Q: The target is a HicB-like antitoxin of toxin-antitoxin system domain-containing protein from Campylobacterales.

Target sequence: MKNKAYYLNLDYEIVIRKLSLEDGGGYFAYYKDFQGVMGDGETMEKALEDVKSALECYLEVALENSEEIKEPSHLFKSKRINITIPISVLNKIDKYVASQDISRSSFFKESALRAMG

Starting minibinder: SYPEELYRKGAKLLRRFFKQDPDVATEEQKDVMYEGVRRISSSEKANQKILRKAFFEMLSVILNAPPGESDESVAARLRKITDDAIAELDAQ

Computed backbone of the complex, before any changes:
Amino acid sequence: MKNKAYYLNLDYEIVIRKLSLEDGGGYFAYYKDFQGVMGDGETMEKALEDVKSALECYLEVALENSEEIKEPSHLFKSKRINITIPISVLNKIDKYVASQDISRSSFFKESALRAMG
Amino acid sequence: SYPEELYRKGAKLLRRFFKQDPDVATEEQKDVMYEGVRRISSSEKANQKILRKAFFEMLSVILNAPPGESDESVAARLRKITDDAIAELDAQ
């Protein structure tokens, strides 16, 4: 069940910027993953409160309209890891990925996801 | 005044959104959205929550319109969002 509370607990990235006096001063905040989910305030705390309120409103509208709601994109960032595996196994993997025209990384990712089900 | 402050907030949302994606809507559709924000903000019972709700409903319309929907049909849907928001405020 994916309701408003589910999305509010996800790790979306927020950007807060100080505005120049020419731009009206204060702080501007927005969610990187959502167009139009933005807010502002005289302090960073007020801008954060405002943009979180904007996210709540966006989620209410999107859920009412049965729209797809993007989950945090930074969760799909790649990380480099080091592993040790037997040479004989690696040779089999390399033959397989070459025959399928895929990368080692794709093979490990897809195999792990399939195993975890 | 509160109506003027509320209009400034809503118009700011639109300006910032259109700056990021200038071609997302025709100039007529943008005018309809600004007029919608103005009308909602002018209601005696207007508040930031209703204005934001209307803003996101309008964004949904322009971002998700089916291919081939006419510009006039989109504009009509944007106006209906405004009418519905005002009706909601009048019912309070």

A: All structures and outcomes here come from computer prediction, not experiment.

Q: What do R52Q, F55P, E57R and N64E do to the binder?

A: The variant is predicted to bind far worse. No reliable pose emerges, so new contacts are unknown. It gives up binder Arg52, which formed a salt bridge with target Asp50, and proline may distort helix 3.

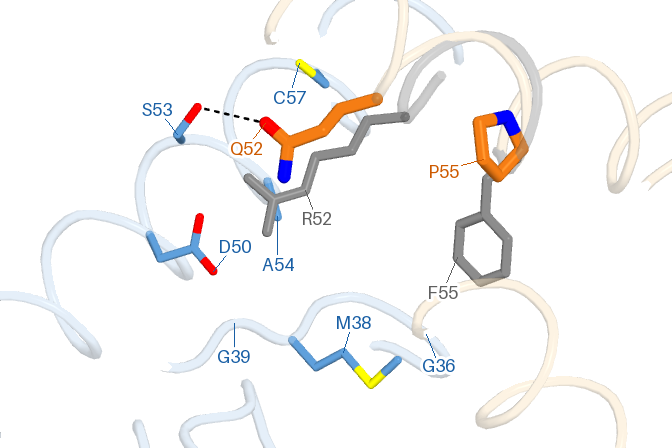
R52Q and F55P near target Gly36, Met38 and Asp50, with old side chains gray, new ones orange and target residues blue. Here and below, any dashes link polar atoms that lie close in one sampled model; the text follows the consensus of the predictions, so the two can differ.

Q: What about Y7A, D21Y, Y34F and K49R?

A: The prediction is essentially unchanged, so the starting design remains the current lead. Binder Arg49 gains a salt bridge to target Glu60 and binder Tyr21 rests against target Gln35, without evident benefit. Positions 7 and 34 stay off the interface.

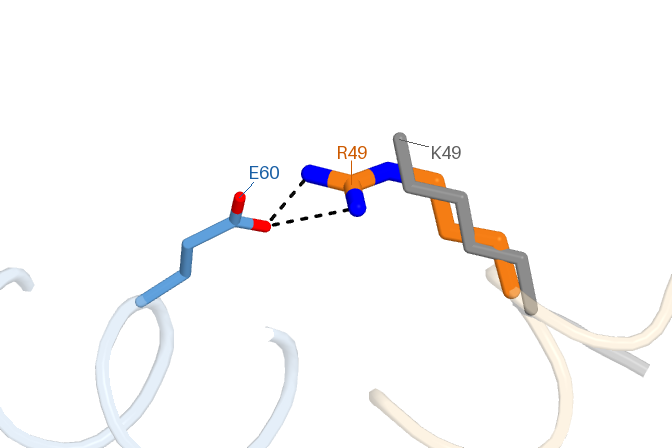
K49R with target Glu60.

Q: And F17I?

A: It comes out level and is not kept. In helix 1, isoleucine retains contact with target Gln35 and adds Met38, but binder Arg16 loses its salt bridge to target Asp40, perhaps offsetting the gain.

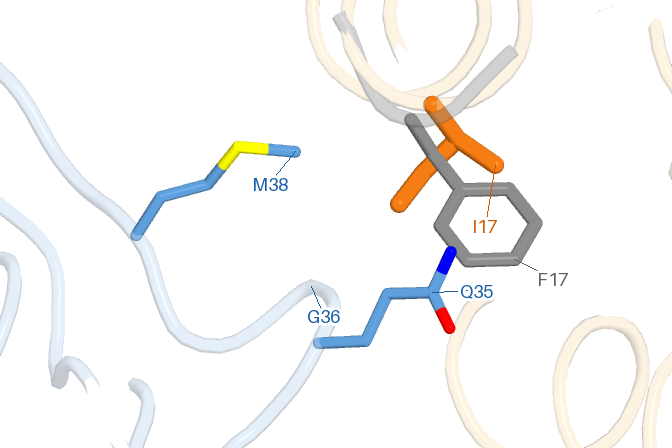
F17I with target Gln35, Gly36 and Met38.

Q: How does K53L fare?

A: It is predicted to bind better and becomes the current lead. Lysine only grazed the target's helix, whereas leucine settles against its Cys57 and Glu60. A compact nonpolar side chain probably covers this surface better.

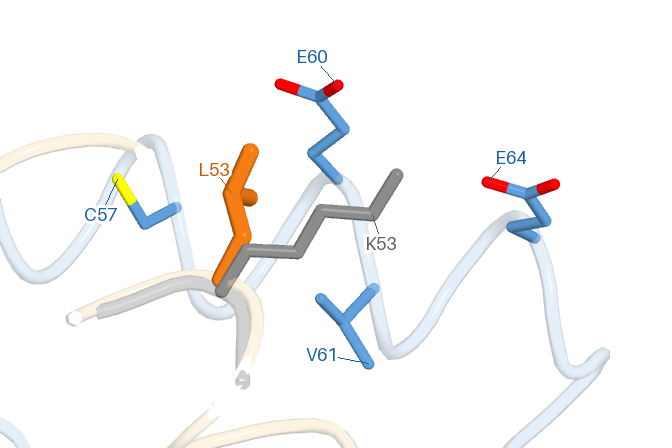
K53L with target Cys57, Glu60, Val61 and Glu64.

Q: What happens with K49L and F56I?

A: The variant comes out far behind in the prediction. Binder Phe56 lay across target Gly36, Val37, Cys57, Tyr58 and Val61; isoleucine reaches only Tyr58. Position 49 makes little contact either way, so the underfilled pocket is the likelier cause.

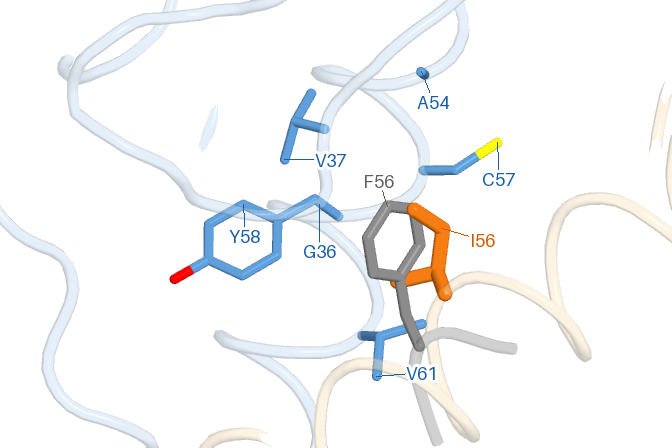
F56I with target Val37, Cys57, Tyr58 and Val61.

Q: And F55Y with E57R?

A: The predicted effect is positive, and both enter the current lead. In helix 3, the tyrosine adds a hydrogen bond to the backbone of target Gly36. The arginine replaces a like-charge encounter with target Glu64 by a salt bridge. Either could be responsible.

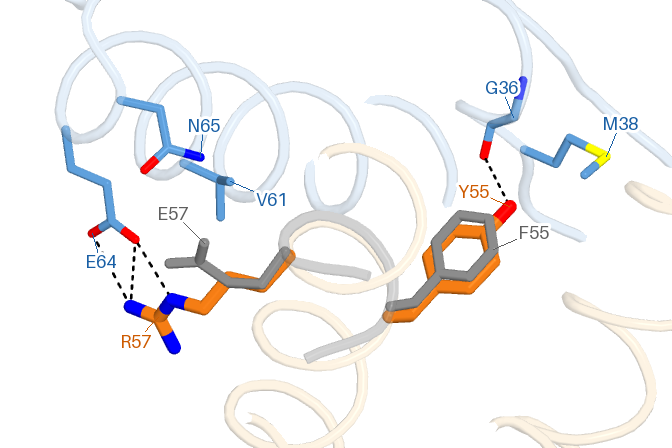
E57R and F55Y with target Gly36, Val61 and Glu64.

Q: What do R16L and F17W bring?

A: Predicted binding holds steady, and neither is carried forward here. Leucine trades arginine's salt bridge with target Asp40 for contact with Leu19 and Asp23, staying against Phe28. Tryptophan swaps target Gln35 for Met38.

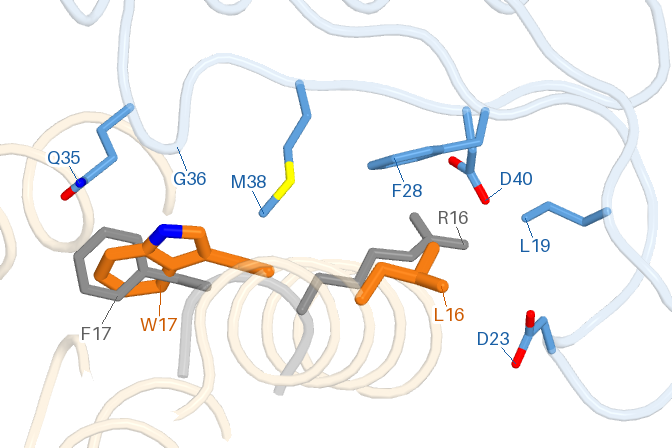
R16L and F17W with target Leu19, Phe28, Met38 and Asp40.

Q: What about R16L, Q20M, D21H and L63N?

A: This variant is predicted to bind more tightly, and all four join the current lead. Binder Leu16 again meets target Leu19 and Phe28. Binder Met20 lies against target Phe28 and Tyr30, where glutamine only brushed Met38. The binder's His21 touches target Gln35, and its Asn63 hydrogen-bonds to it. Fuller nonpolar cover of the target's aromatic rings may help, though no edit is isolated.

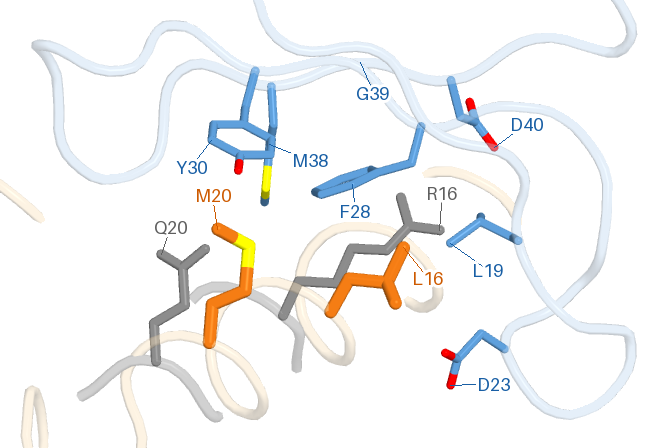
R16L and Q20M with target Leu19, Phe28 and Tyr30.

Q: How do K12Y and L16W fare?

A: They are predicted to diminish binding. Tyrosine cannot keep lysine's salt bridge to target Asp40 and also loses the hydrogen bond to the Gly25 backbone. Tryptophan reaches target Met38 but leaves Asp23, and its bulk may unsettle helix 1.

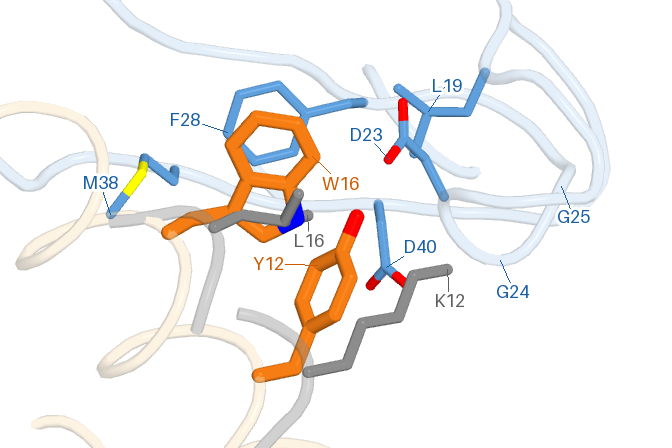
K12Y and L16W with target Gly25, Phe28, Met38 and Asp40.

Q: And K9D, K12V, F17H and N63L?

A: The predicted effect is strongly negative. Binder Lys9 formed salt bridges with target Asp40 and Asp50, and binder Lys12 with Asp40. All vanish, and the new aspartate is probably repelled. The histidine and leucine keep their predecessors' neighbours, which points toward the lost charges.

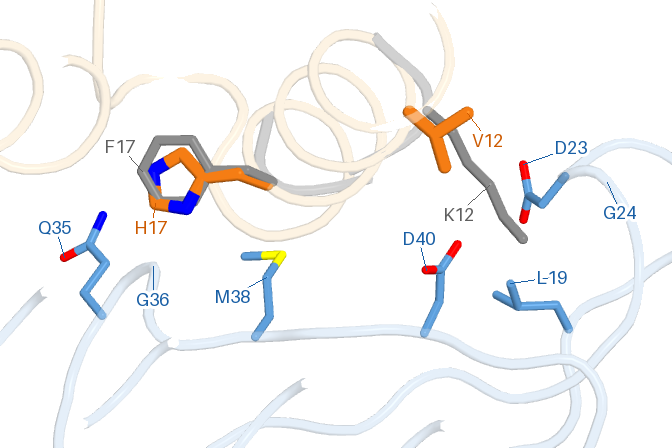
F17H and K12V with target Gln35, Met38 and Asp40.

Q: What do R52S and S60R do?

A: The variant comes out even in the prediction and is set aside. Serine loses arginine's bonds to target Asp50 and the Met38 backbone, while binder Arg60 gains a salt bridge to target Glu67. These may cancel, or Arg52 may matter less than its contacts suggest.

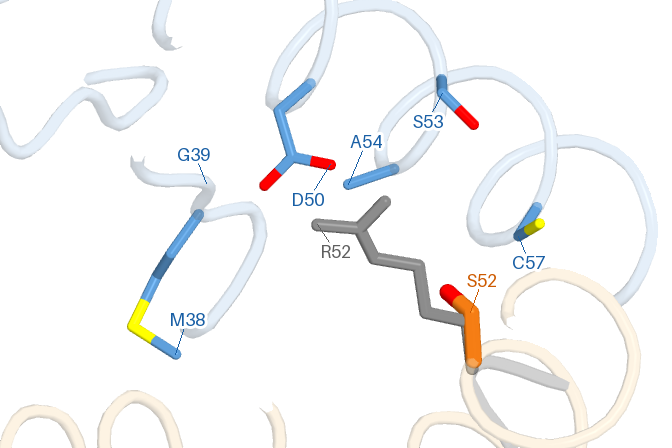
R52S with target Met38, Asp50 and Cys57.

Q: What about K12V and K19H?

A: Binding is predicted to be much weaker. Both new residues lose touch with the target, removing salt bridges to its Asp40 and Asp23. This acidic region seems to need long, positive side chains from helix 1.

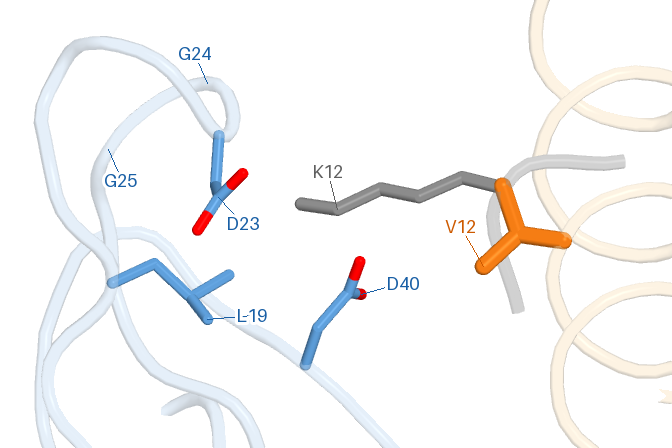
K12V with target Asp23, Gly25 and Asp40.

Q: And Q48L, L53E, F56R and S60K?

A: The variant falls behind in the prediction. Arginine retains only target Gly36 and Tyr58 from phenylalanine's pocket, probably a poor place for a charge. Glutamate shifts from target Cys57 and Glu60 to Val61, and lysine loses serine's hydrogen bonds to target Asn65 and Glu67. Leucine only skims target Asp50.

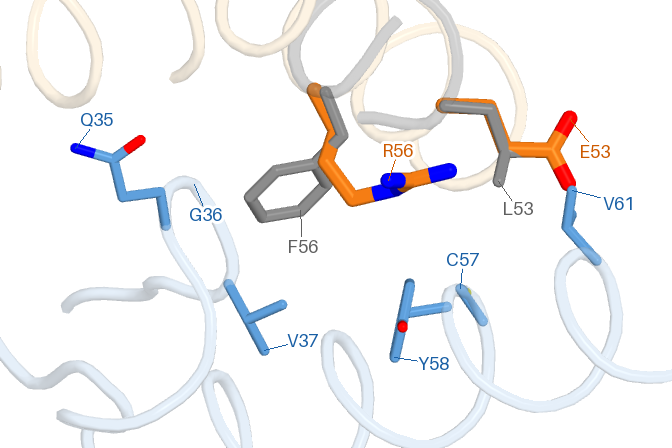
F56R and L53E with target Gly36, Tyr58 and Val61, the old binder overlaid on the new pose.

Q: How do K9R and L16F fare?

A: Together they are predicted to bind worse. Arginine preserves lysine's bonds to target Asp40 and Asp50. Phenylalanine, like tryptophan earlier, trades target Asp23 for Met38, and binder Lys12 loses its hold on target Gly24 and Gly25. A ring at position 16 may crowd the site.

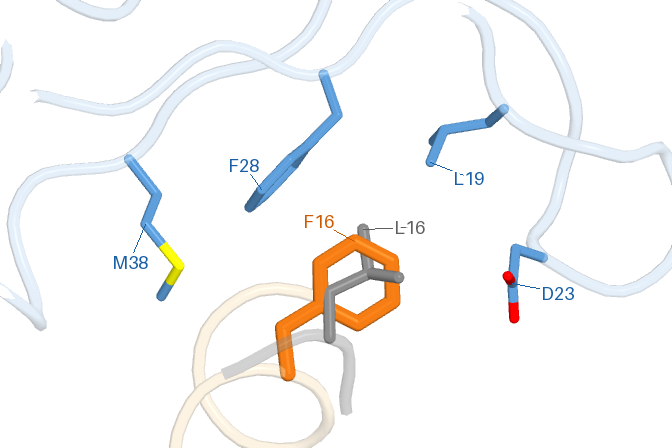
L16F with target Leu19, Asp23, Phe28 and Met38.

Q: What happens with M20R, K49L, F56W and N63L?

A: They are predicted to diminish binding sharply. Tryptophan loses target Ala54 and Cys57, suggesting that a larger ring fits poorly. The arginine loses target Phe28, and the leucines give up a salt bridge to target Glu60 and a hydrogen bond to Gln35.

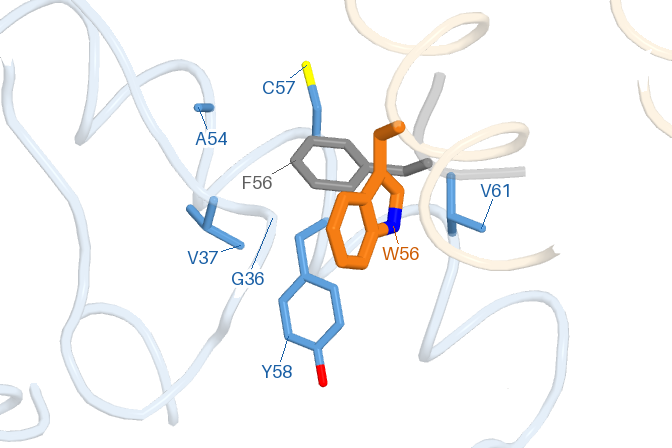
F56W with target Ala54, Cys57, Tyr58 and Val61.

Q: And L14K, L53Y, L59W and N64R?

A: The predicted effect is negative, which the contacts don't readily explain. Tyrosine adds a hydrogen bond to target Glu60, arginine forms a salt bridge with Glu67, tryptophan meets Gln35, and lysine stays peripheral. However, binder Tyr55 and Ser60 lose hydrogen bonds to target Gly36 and Asn65, respectively.

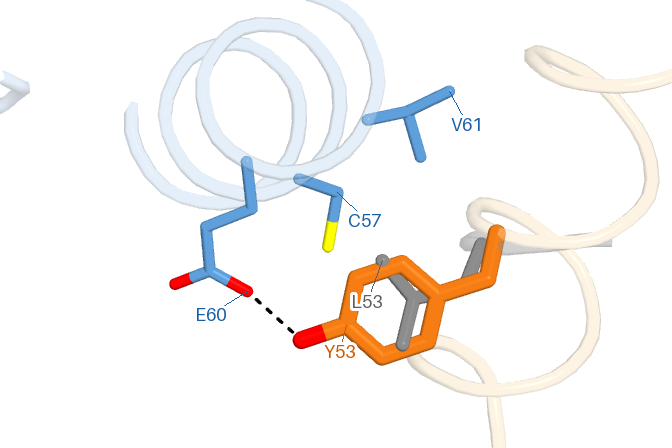
L53Y with target Cys57, Glu60 and Val61.

Q: What about L13I, L53I, F56L and S60V?

A: The prediction puts this variant well behind. Leucine at 56 misses target Gly36, Ala54 and Val61, probably underfilling the pocket. The isoleucines at 13 and 53 lose target Phe28 and Glu60, respectively, and valine cannot make serine's hydrogen bonds.

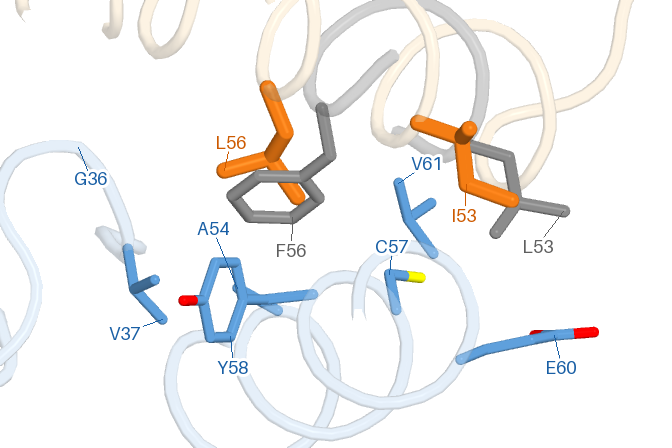
F56L and L53I with target Ala54, Cys57, Tyr58 and Val61.

Q: What do K12Q, K19G, L53A and F56K do?

A: The variant is predicted to bind far more weakly. Glutamine and glycine forfeit the salt bridges to target Asp40 and Asp23, while alanine and lysine both lose target Cys57. Helices 1 and 3 probably both suffer.

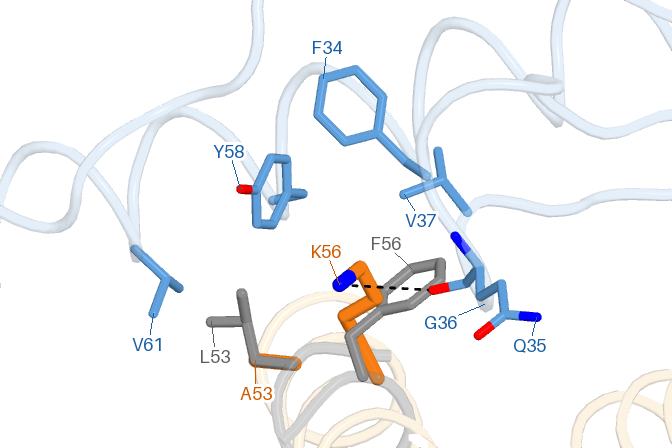
F56K and L53A with target Gly36, Val37, Tyr58 and Val61, the old binder overlaid on the new pose.

Q: And N63S?

A: It makes no real difference to the prediction and is not kept. Serine loses asparagine's hydrogen bond to target Gln35, so that bond appears dispensable.

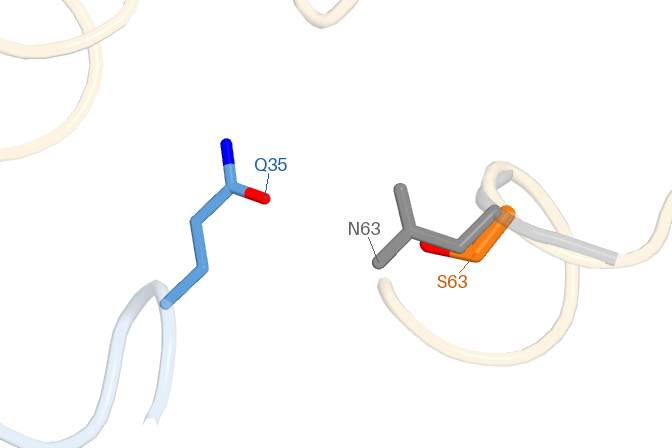
N63S with target Gln35.

Q: Which design is best overall?

A: The current lead, carrying R16L, Q20M, D21H, K53L, F55Y, E57R and L63N. It is predicted to bind far better than the starting design, with a confidently modelled interface.

Final sequence: SYPEELYRKGAKLLRLFFKMHPDVATEEQKDVMYEGVRRISSSEKANQKILRLAYFRMLSVINNAPPGESDESVAARLRKITDDAIAELDAQ

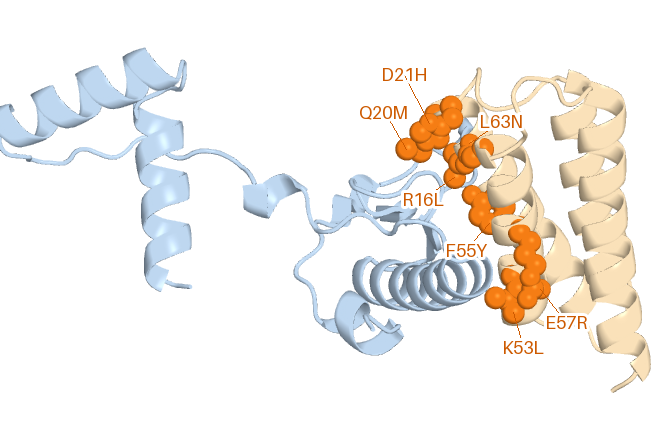
The final complex, with the target pale blue, the binder pale orange and changed side chains as orange spheres.

Q: What does this target want from a binder?

A: On binder helix 3, the predictions favor phenylalanine at 56, filling the pocket around target Val37, Ala54, Cys57, Tyr58 and Val61, with leucine beside it at 53. They also favor Tyr55 and Arg57 as a pair, facing the target's Gly36 backbone and Glu64. Binder Arg52 and Ser60 supply polar contacts, although R52S with S60R is tolerated.

On helix 1, they favor positive charges at 9, 12 and 19, facing target Asp50, Asp40 and Asp23, and nonpolar side chains, the binder's Leu13, Leu16 and Met20, around target Phe28. Position 17 and binder Asn63 look more forgiving.

They argue against replacing binder Phe56 or Lys12, or placing a ring at 16. Every such variant comes out behind, though always with other edits present.